# Fitting a nanobody to a helical site on a Zymoseptoria protein

How does a binder cover greasy helices without offending the charges around them? This site, on a 14-3-3 domain-containing protein from Zymoseptoria, sets leucines and methionines beside small polar residues, arginines and a glutamate. All structures and binding effects here come from computation, and none from experiment.

Target sequence: MLHSNTTRKRALNKQETERALYLSLYELMNRASTVGDEETAFALASILAQDEHCPILYRAHAHMLLGLWLDAPESIEHAKEAITMLEEDYYDELEADGRLQDFDREQVALAKRILRMAEEKAAAVEKNVEADIGCAGPE

Starting nanobody (VHH): EVQLVESGGGLVQTGDSLRLSCAASGSVAGALGWAWFRQAPGKQRELVARVFLFGNTEYADFAKVRFTISRDTAKQTVYLQMSSLRPEDTAVYYCAVKYDRRDYWGQGTQVTVSS

Predicted starting complex, target first:
Amino acid sequence: MLHSNTTRKRALNKQETERALYLSLYELMNRASTVGDEETAFALASILAQDEHCPILYRAHAHMLLGLWLDAPESIEHAKEAITMLEEDYYDELEADGRLQDFDREQVALAKRILRMAEEKAAAVEKNVEADIGCAGPE
Amino acid sequence: EVQLVESGGGLVQTGDSLRLSCAASGSVAGALGWAWFRQAPGKQRELVARVFLFGNTEYADFAKVRFTISRDTAKQTVYLQMSSLRPEDTAVYYCAVKYDRRDYWGQGTQVTVSS
């Protein structure tokens, strides 16, 4: 029992340290994106989006930022991944715990809006390419 | 072109409340953040409050208790509710939004708090 209690305390301290680290990185990502430190914001979003130990909400938000910044098809893939994380992983956890709130539903709505924006940008690029090819007539 | 229009400023007395509004005239869907700044005569512009894309907020120390930032995404509008106003809150208040990697600023609205 002594070894079990010591192992449990170490696991809890590691989990608390990881949560504090991810919270700090997540806050830095959001601040960097807003104050125009794009290099830091993009690097952190890329790191957090792919980190399986990062809390689901922070990962989903990192994917959403990448969906805003990148071009199709990557932007669309990231936006879809955020929706999947929020609807299938994050929602299920919160519903099972009875903690689902309006804030959480708003995150799904935002991710879907980002997907629509990425799809609209991709469609606009395709339209412009078609116009350049098809309407390269006399000037 | 995104244009920001602040409103709600004016002359009030110590202890009064005011609500500032800032509306965007073009689409800013997916804006990374909205902020209020203020600049008093002879001082540098300073952050008052910020709301990020995902809804979390940040406040300057002087604003944490008395001011509340909020937004209405459907109206593309951000608000600053100011309570218990003091003469030192006298300043031009500016709205800003970070959209499409650019900062857009309003022209400012004057808030004057008399003794």

Numbering runs sequentially along each chain, not by an antibody scheme. Every substitution is in the binder, and each mutant is built on and compared with the running best, initially the starting nanobody.

## The three binding loops

Problem: Hypothetically, would Gly30Tyr+Arg50Ile+Asn56Asp make this binder worse or better at binding?

Solution: Worse, by prediction. Originally, Gly30 in CDR1 grazes target Leu68 and Met117. In CDR2, Arg50 rests against target Thr34, near the like-charged Arg31, and Asn56 brushes target Asn30. The mutant cannot be placed reliably, so no single substitution can be blamed.

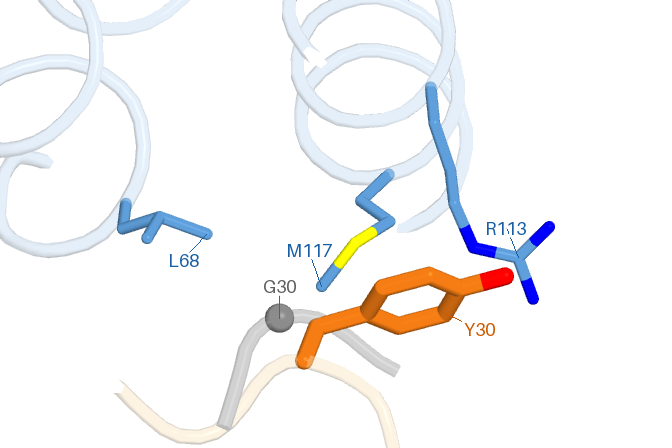
Gly30Tyr overlaid on the earlier pose near target Leu68, Arg113 and Met117, with the old side chain gray, the new one orange and target residues blue. In every panel, a dashed line is a polar contact in that particular model; the description keeps to bonds found in a majority of the models.

Problem: Does Leu32Ile+Arg102Ala enhance binding?

Solution: No, it reduces predicted binding. Leu32 in CDR1 lies against target Ser33 and makes a backbone hydrogen bond to target Thr34, while Arg102 in CDR3 has no lasting contact. Isoleucine's branch near the backbone might disturb that arrangement, but the mutant's pose is uncertain and neither change is isolated.

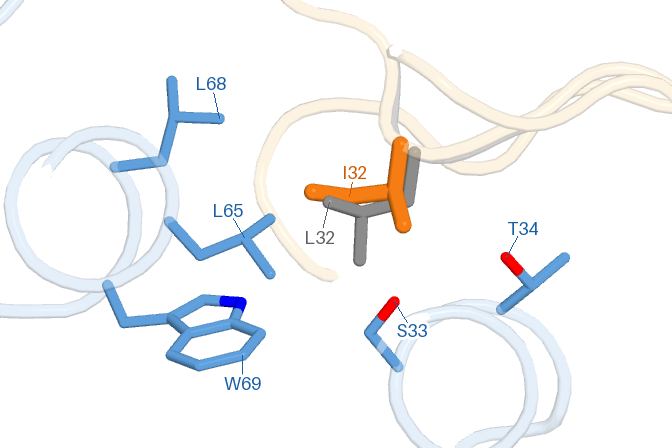
Leu32Ile beside target Ser33, Thr34, Leu65, Leu68 and Trp69.

Problem: State whether Gly30Val+Leu53Tyr+Arg101Met is favourable or unfavourable for binding.

Solution: Unfavourable, as modelled. Besides enlarging Gly30, it replaces CDR2's Leu53, which leans on target Leu110, and CDR3's Arg101, which forms a salt bridge with target Glu38. Tyrosine adds bulk and methionine removes a charge, but without a dependable pose the cause stays open.

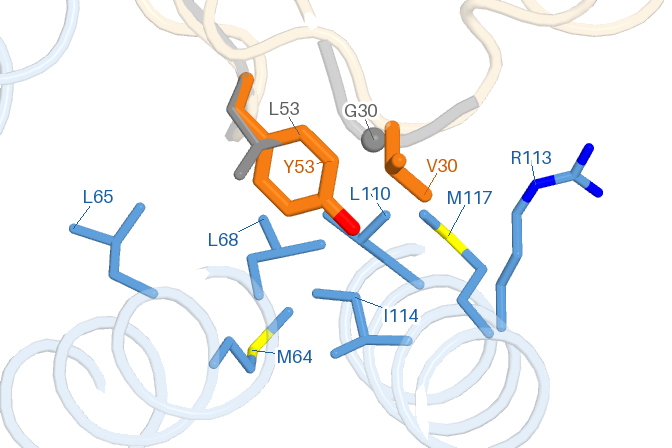
Leu53Tyr and Gly30Val overlaid on the earlier pose near target Leu65, Leu68, Leu110 and Ile114.

## CDR3 and the stretch from target Thr34 to Glu38

Problem: True or false: Lys98Pro would boost affinity.

Solution: False; predicted affinity goes down. Lys98 lies across target Thr34 and Val35, and no convincing pose emerges with proline. Its ring restricts the backbone and removes an amide hydrogen, which may distort CDR3.

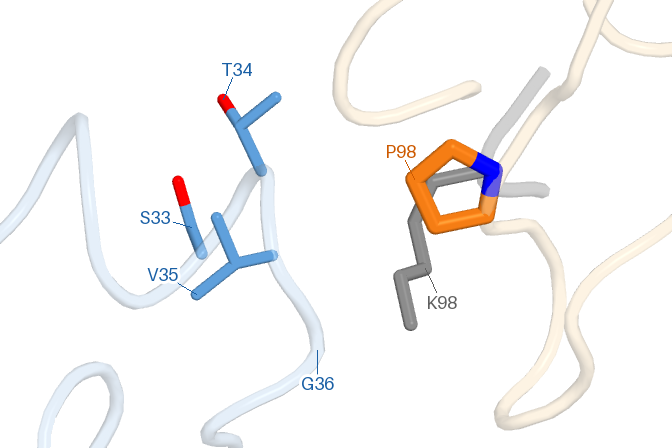
Lys98Pro beside target Ser33, Thr34, Val35 and Gly36.

Problem: Explain what Arg101Lys does to binding.

Solution: It leaves predicted binding about unchanged. Lysine still touches target Glu38 but loses arginine's salt bridge, suggesting that a nearby positive side chain is enough. Arg101 stays.

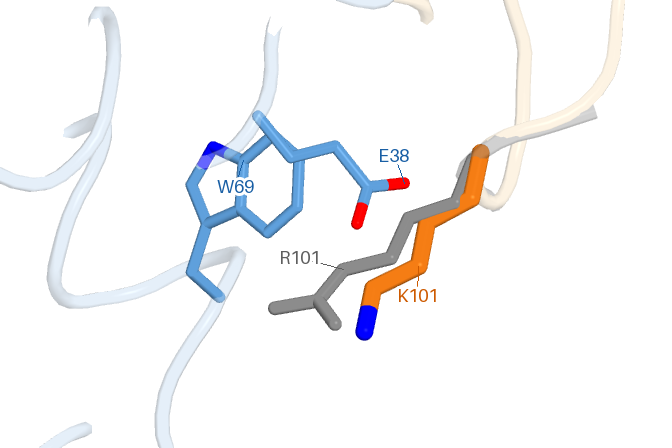
Arg101Lys with target Glu38 and Trp69.

## CDR2 against the helices

Problem: What is your best estimate of whether Glu58Arg strengthens, weakens or preserves binding?

Solution: Weakens it greatly, by this prediction. Glu58 forms a salt bridge with target Arg31, and the mutant has no trustworthy pose. Reversing the charge probably turns attraction into repulsion, where the binder's Arg50 already brings positive charge.

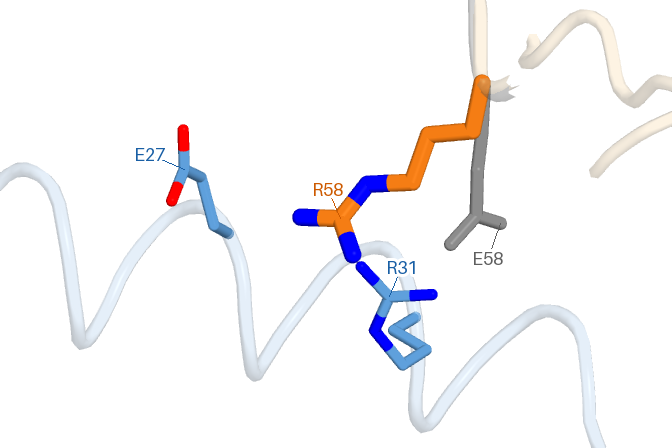
Glu58Arg overlaid on the earlier pose near target Glu27 and Arg31.

Problem: Hypothetically, would Leu53Arg make binding worse or better?

Solution: Far worse, as computed. Leu53 makes a nonpolar contact with target Leu110, and with arginine the binder's placement becomes uncertain. A charged group is probably costly to bury on this greasy surface.

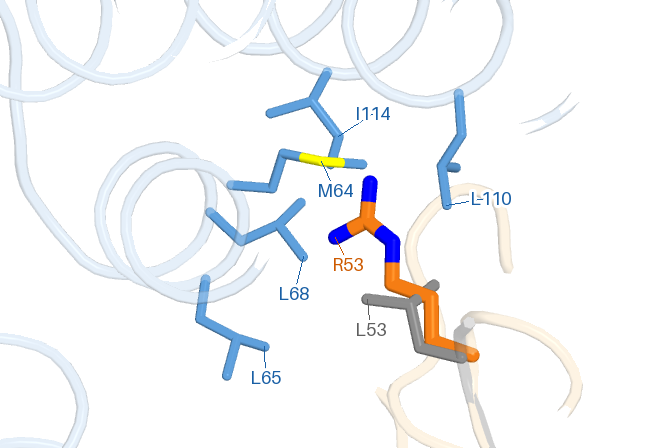
Leu53Arg overlaid on the earlier pose near target Met64, Leu65, Leu68, Leu110 and Ile114.

Problem: Does Phe52Gly enhance binding?

Solution: Yes, it greatly enhances predicted binding, and becomes the running best. Phe52 presses on target Asn30, Arg31 and Thr34, whereas glycine only skims Thr34. Yet binder Asn56 now sits against target Asn30 and hydrogen-bonds to Thr34, and binder Arg50 reaches target Val35. Binder Leu32 loses its packing with target Ser33, and Lys98 with target Thr34. The ring may have been keeping polar partners apart.

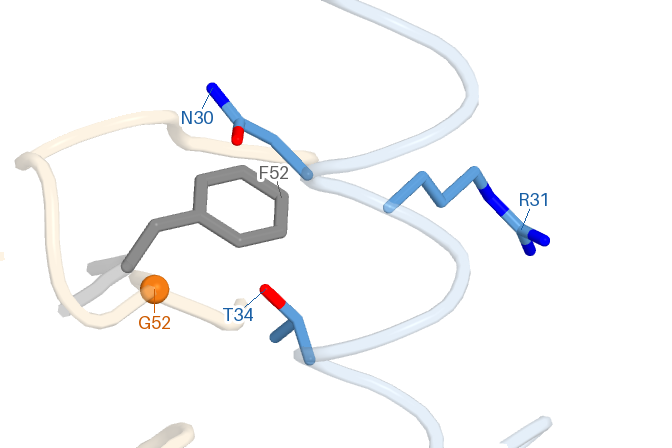
Phe52Gly with target Asn30, Arg31 and Thr34.

## Around target Thr34

Problem: State whether Arg102Tyr is favourable or unfavourable for binding.

Solution: Unfavourable, by prediction. Arg102 has no persistent contact, tyrosine just reaches target Thr34, and neighbouring Arg101 loses its salt bridge to target Glu38. Arg101Lys lost that bridge without evident cost, so the contacts do not fully explain this result.

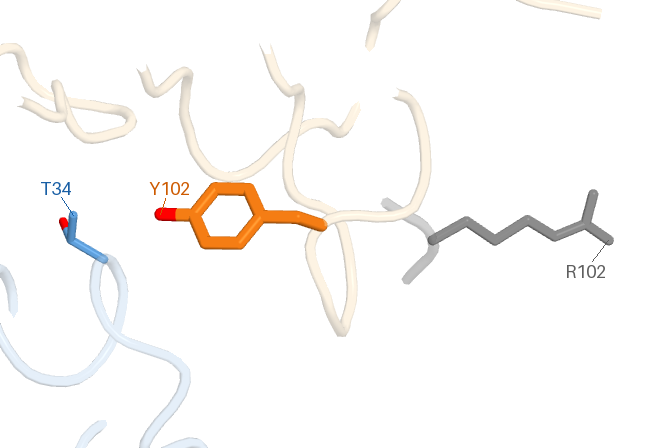
Arg102Tyr near target Thr34, with the old binder overlaid on the new pose.

Problem: True or false: Arg50Tyr+Gly52Arg would boost affinity.

Solution: False; computed affinity falls sharply. Tyr50 gives up arginine's contacts with target Thr34 and Val35. Arg52 touches target Asn30 and hydrogen-bonds to Thr34, but brings positive charge near target Arg31. The binder shifts, its Asn56 loses both partners, and its Lys98 leaves target Gly36. Renewed crowding at binder position 52 would fit the Phe52Gly result, though either substitution could be responsible.

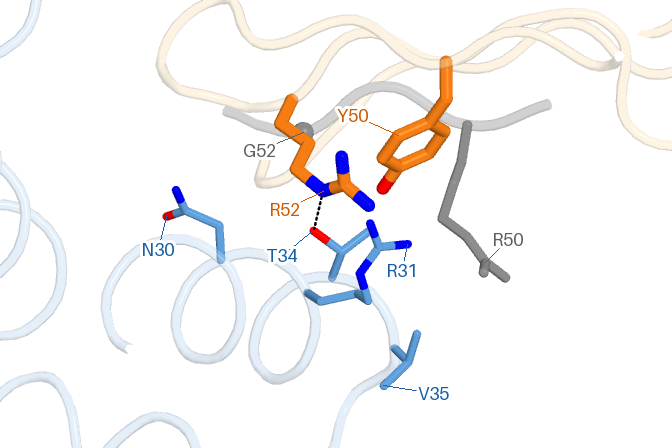
Arg50Tyr+Gly52Arg with target Asn30, Arg31, Thr34 and Val35.

## CDR1 and CDR3 around target Arg113, Met117 and Gly36

Problem: Explain what Ala29Ser+Gly30Val+Asp100Ala does to binding.

Solution: It enhances predicted binding, and all three substitutions enter the running best. Ser29 keeps alanine's contact with target Arg113 and adds a hydrogen bond. Where glycine only grazed target Leu68, Val30 nestles against Leu68, Arg113 and Ile114. Binder position 100 has no stable contact either way. Valine plausibly fills nonpolar space, but it also appeared in an earlier losing combination and cannot take sole credit.

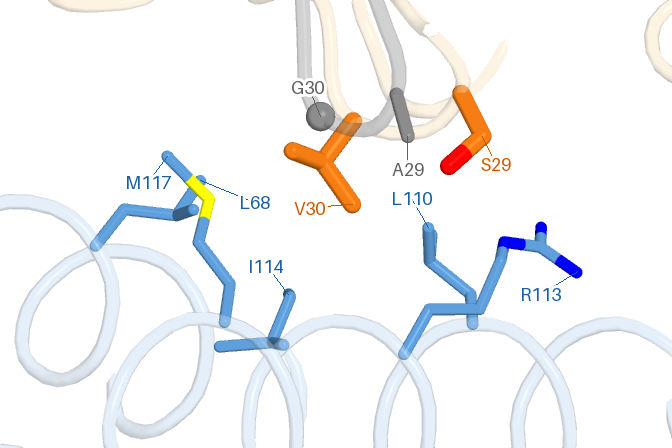
Gly30Val and Ala29Ser with target Leu68, Leu110, Arg113, Ile114 and Met117.

Problem: Could you estimate whether Ser29His+Lys98Leu strengthens, weakens or preserves binding?

Solution: Strengthens, by this computed estimate, and the pair joins the running best. His29 stays against target Arg113 without serine's hydrogen bond. Leu98 trades lysine's contact with target Gly36 for light touches along Ser33, Thr34, Val35 and Gly36. An uncharged side chain may suit that uncharged stretch, but the contacts offer no clear explanation.

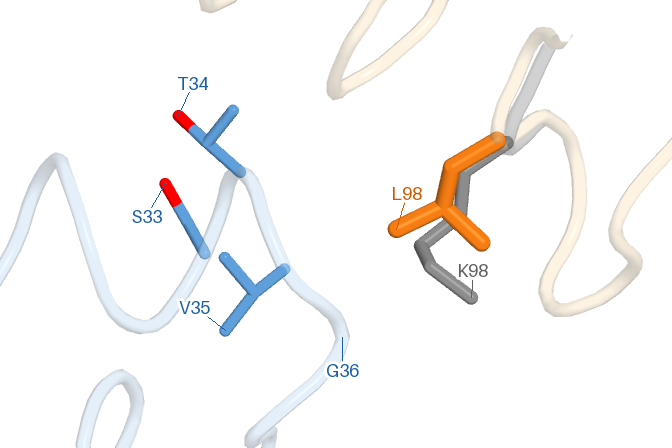
Lys98Leu beside target Ser33, Thr34, Val35 and Gly36.

Problem: Hypothetically, would Tyr99Arg make binding worse or better?

Solution: Worse, as modelled. Tyr99 brushes target Met117, while arginine finds no steady partner. Binder Leu32 also loses a contact it had acquired with target Trp69, so the tyrosine may help hold the neighbouring loop in place.

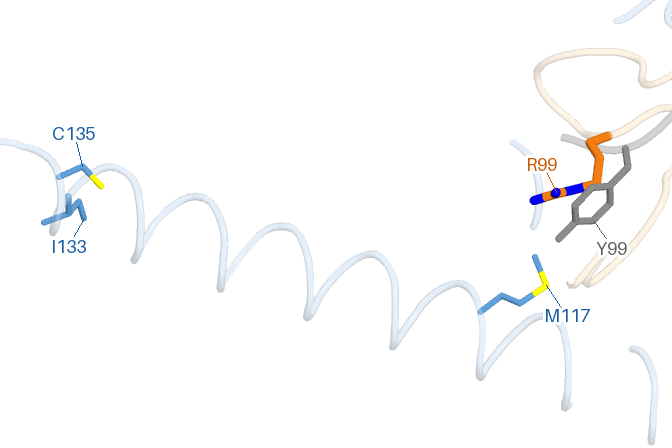
Tyr99Arg with target Met117, Ile133 and Cys135.

Problem: Does His29Ser+Leu98Phe+Ala100Gly enhance binding?

Solution: No, predicted binding is reduced. Ser29 exchanges histidine's packing against target Arg113 for a backbone hydrogen bond to it, and touches target Met117. Phe98 concentrates leucine's scattered contacts on target Gly36, and Gly100, like alanine, has no regular partner. Glycine might loosen CDR3, but these contacts do not account for the decline.

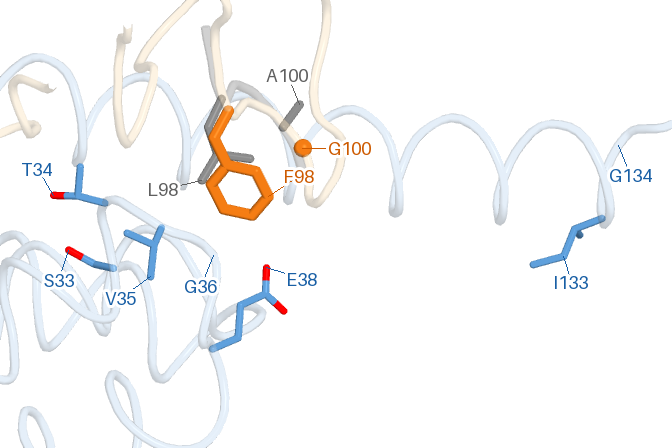
Leu98Phe and Ala100Gly near target Ser33, Thr34, Val35, Gly36 and Glu38.

## CDR2 and the patch around target Met64

Problem: State whether Phe54Asn is favourable or unfavourable for binding.

Solution: Strongly unfavourable, by prediction. Phe54 nestles among target His61, Met64, Leu65 and Leu110, and the mutant has no credible pose. A small polar amide probably cannot replace the ring's broad nonpolar surface.

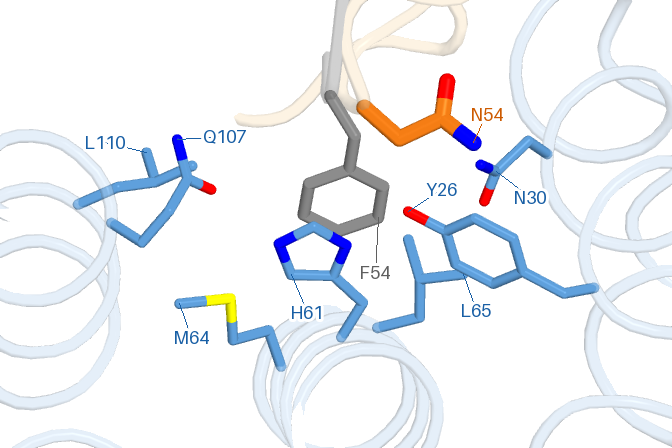
Phe54Asn overlaid on the earlier pose near target His61, Met64, Leu65 and Leu110.

## What this target wants

The overall best design carries Ala29His+Gly30Val+Phe52Gly+Lys98Leu+Asp100Ala. It is predicted to bind far better than the start, with a confidently modelled interface.

Final sequence: EVQLVESGGGLVQTGDSLRLSCAASGSVHVALGWAWFRQAPGKQRELVARVGLFGNTEYADFAKVRFTISRDTAKQTVYLQMSSLRPEDTAVYYCAVLYARRDYWGQGTQVTVSS

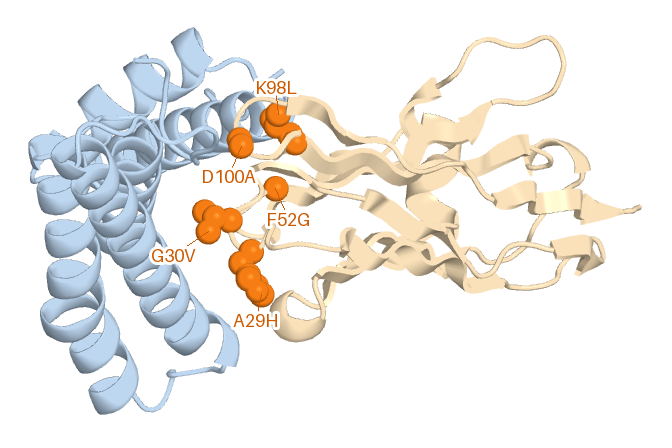
The final complex, with the target pale blue, the binder pale orange and side chains that differ from the start as orange spheres.

The predictions favour nonpolar side chains over the greasy helices: binder Phe54 among target His61, Met64, Leu65 and Leu110, binder Leu53 against Leu110, and binder Leu32 against target Trp69. Binder Val30 covers target Leu68, Leu110, Arg113, Ile114 and Met117, with binder His29 alongside on Arg113, although these two and Leu98 are supported only in combinations.

On the polar side, they favour glycine at binder position 52, apparently leaving room for Asn56 to meet target Asn30 and Thr34, and for Arg50 to lie across target Thr34 and Val35. They also favour acidic Glu58 opposite target Arg31, and accept arginine or lysine at binder position 101 beside target Glu38.

In the binder, the predictions argue most strongly against bulk at 52, arginine at 53 or 58, and a small polar residue at 54. They also disfavour proline at 98, arginine at 99 and tyrosine at 102.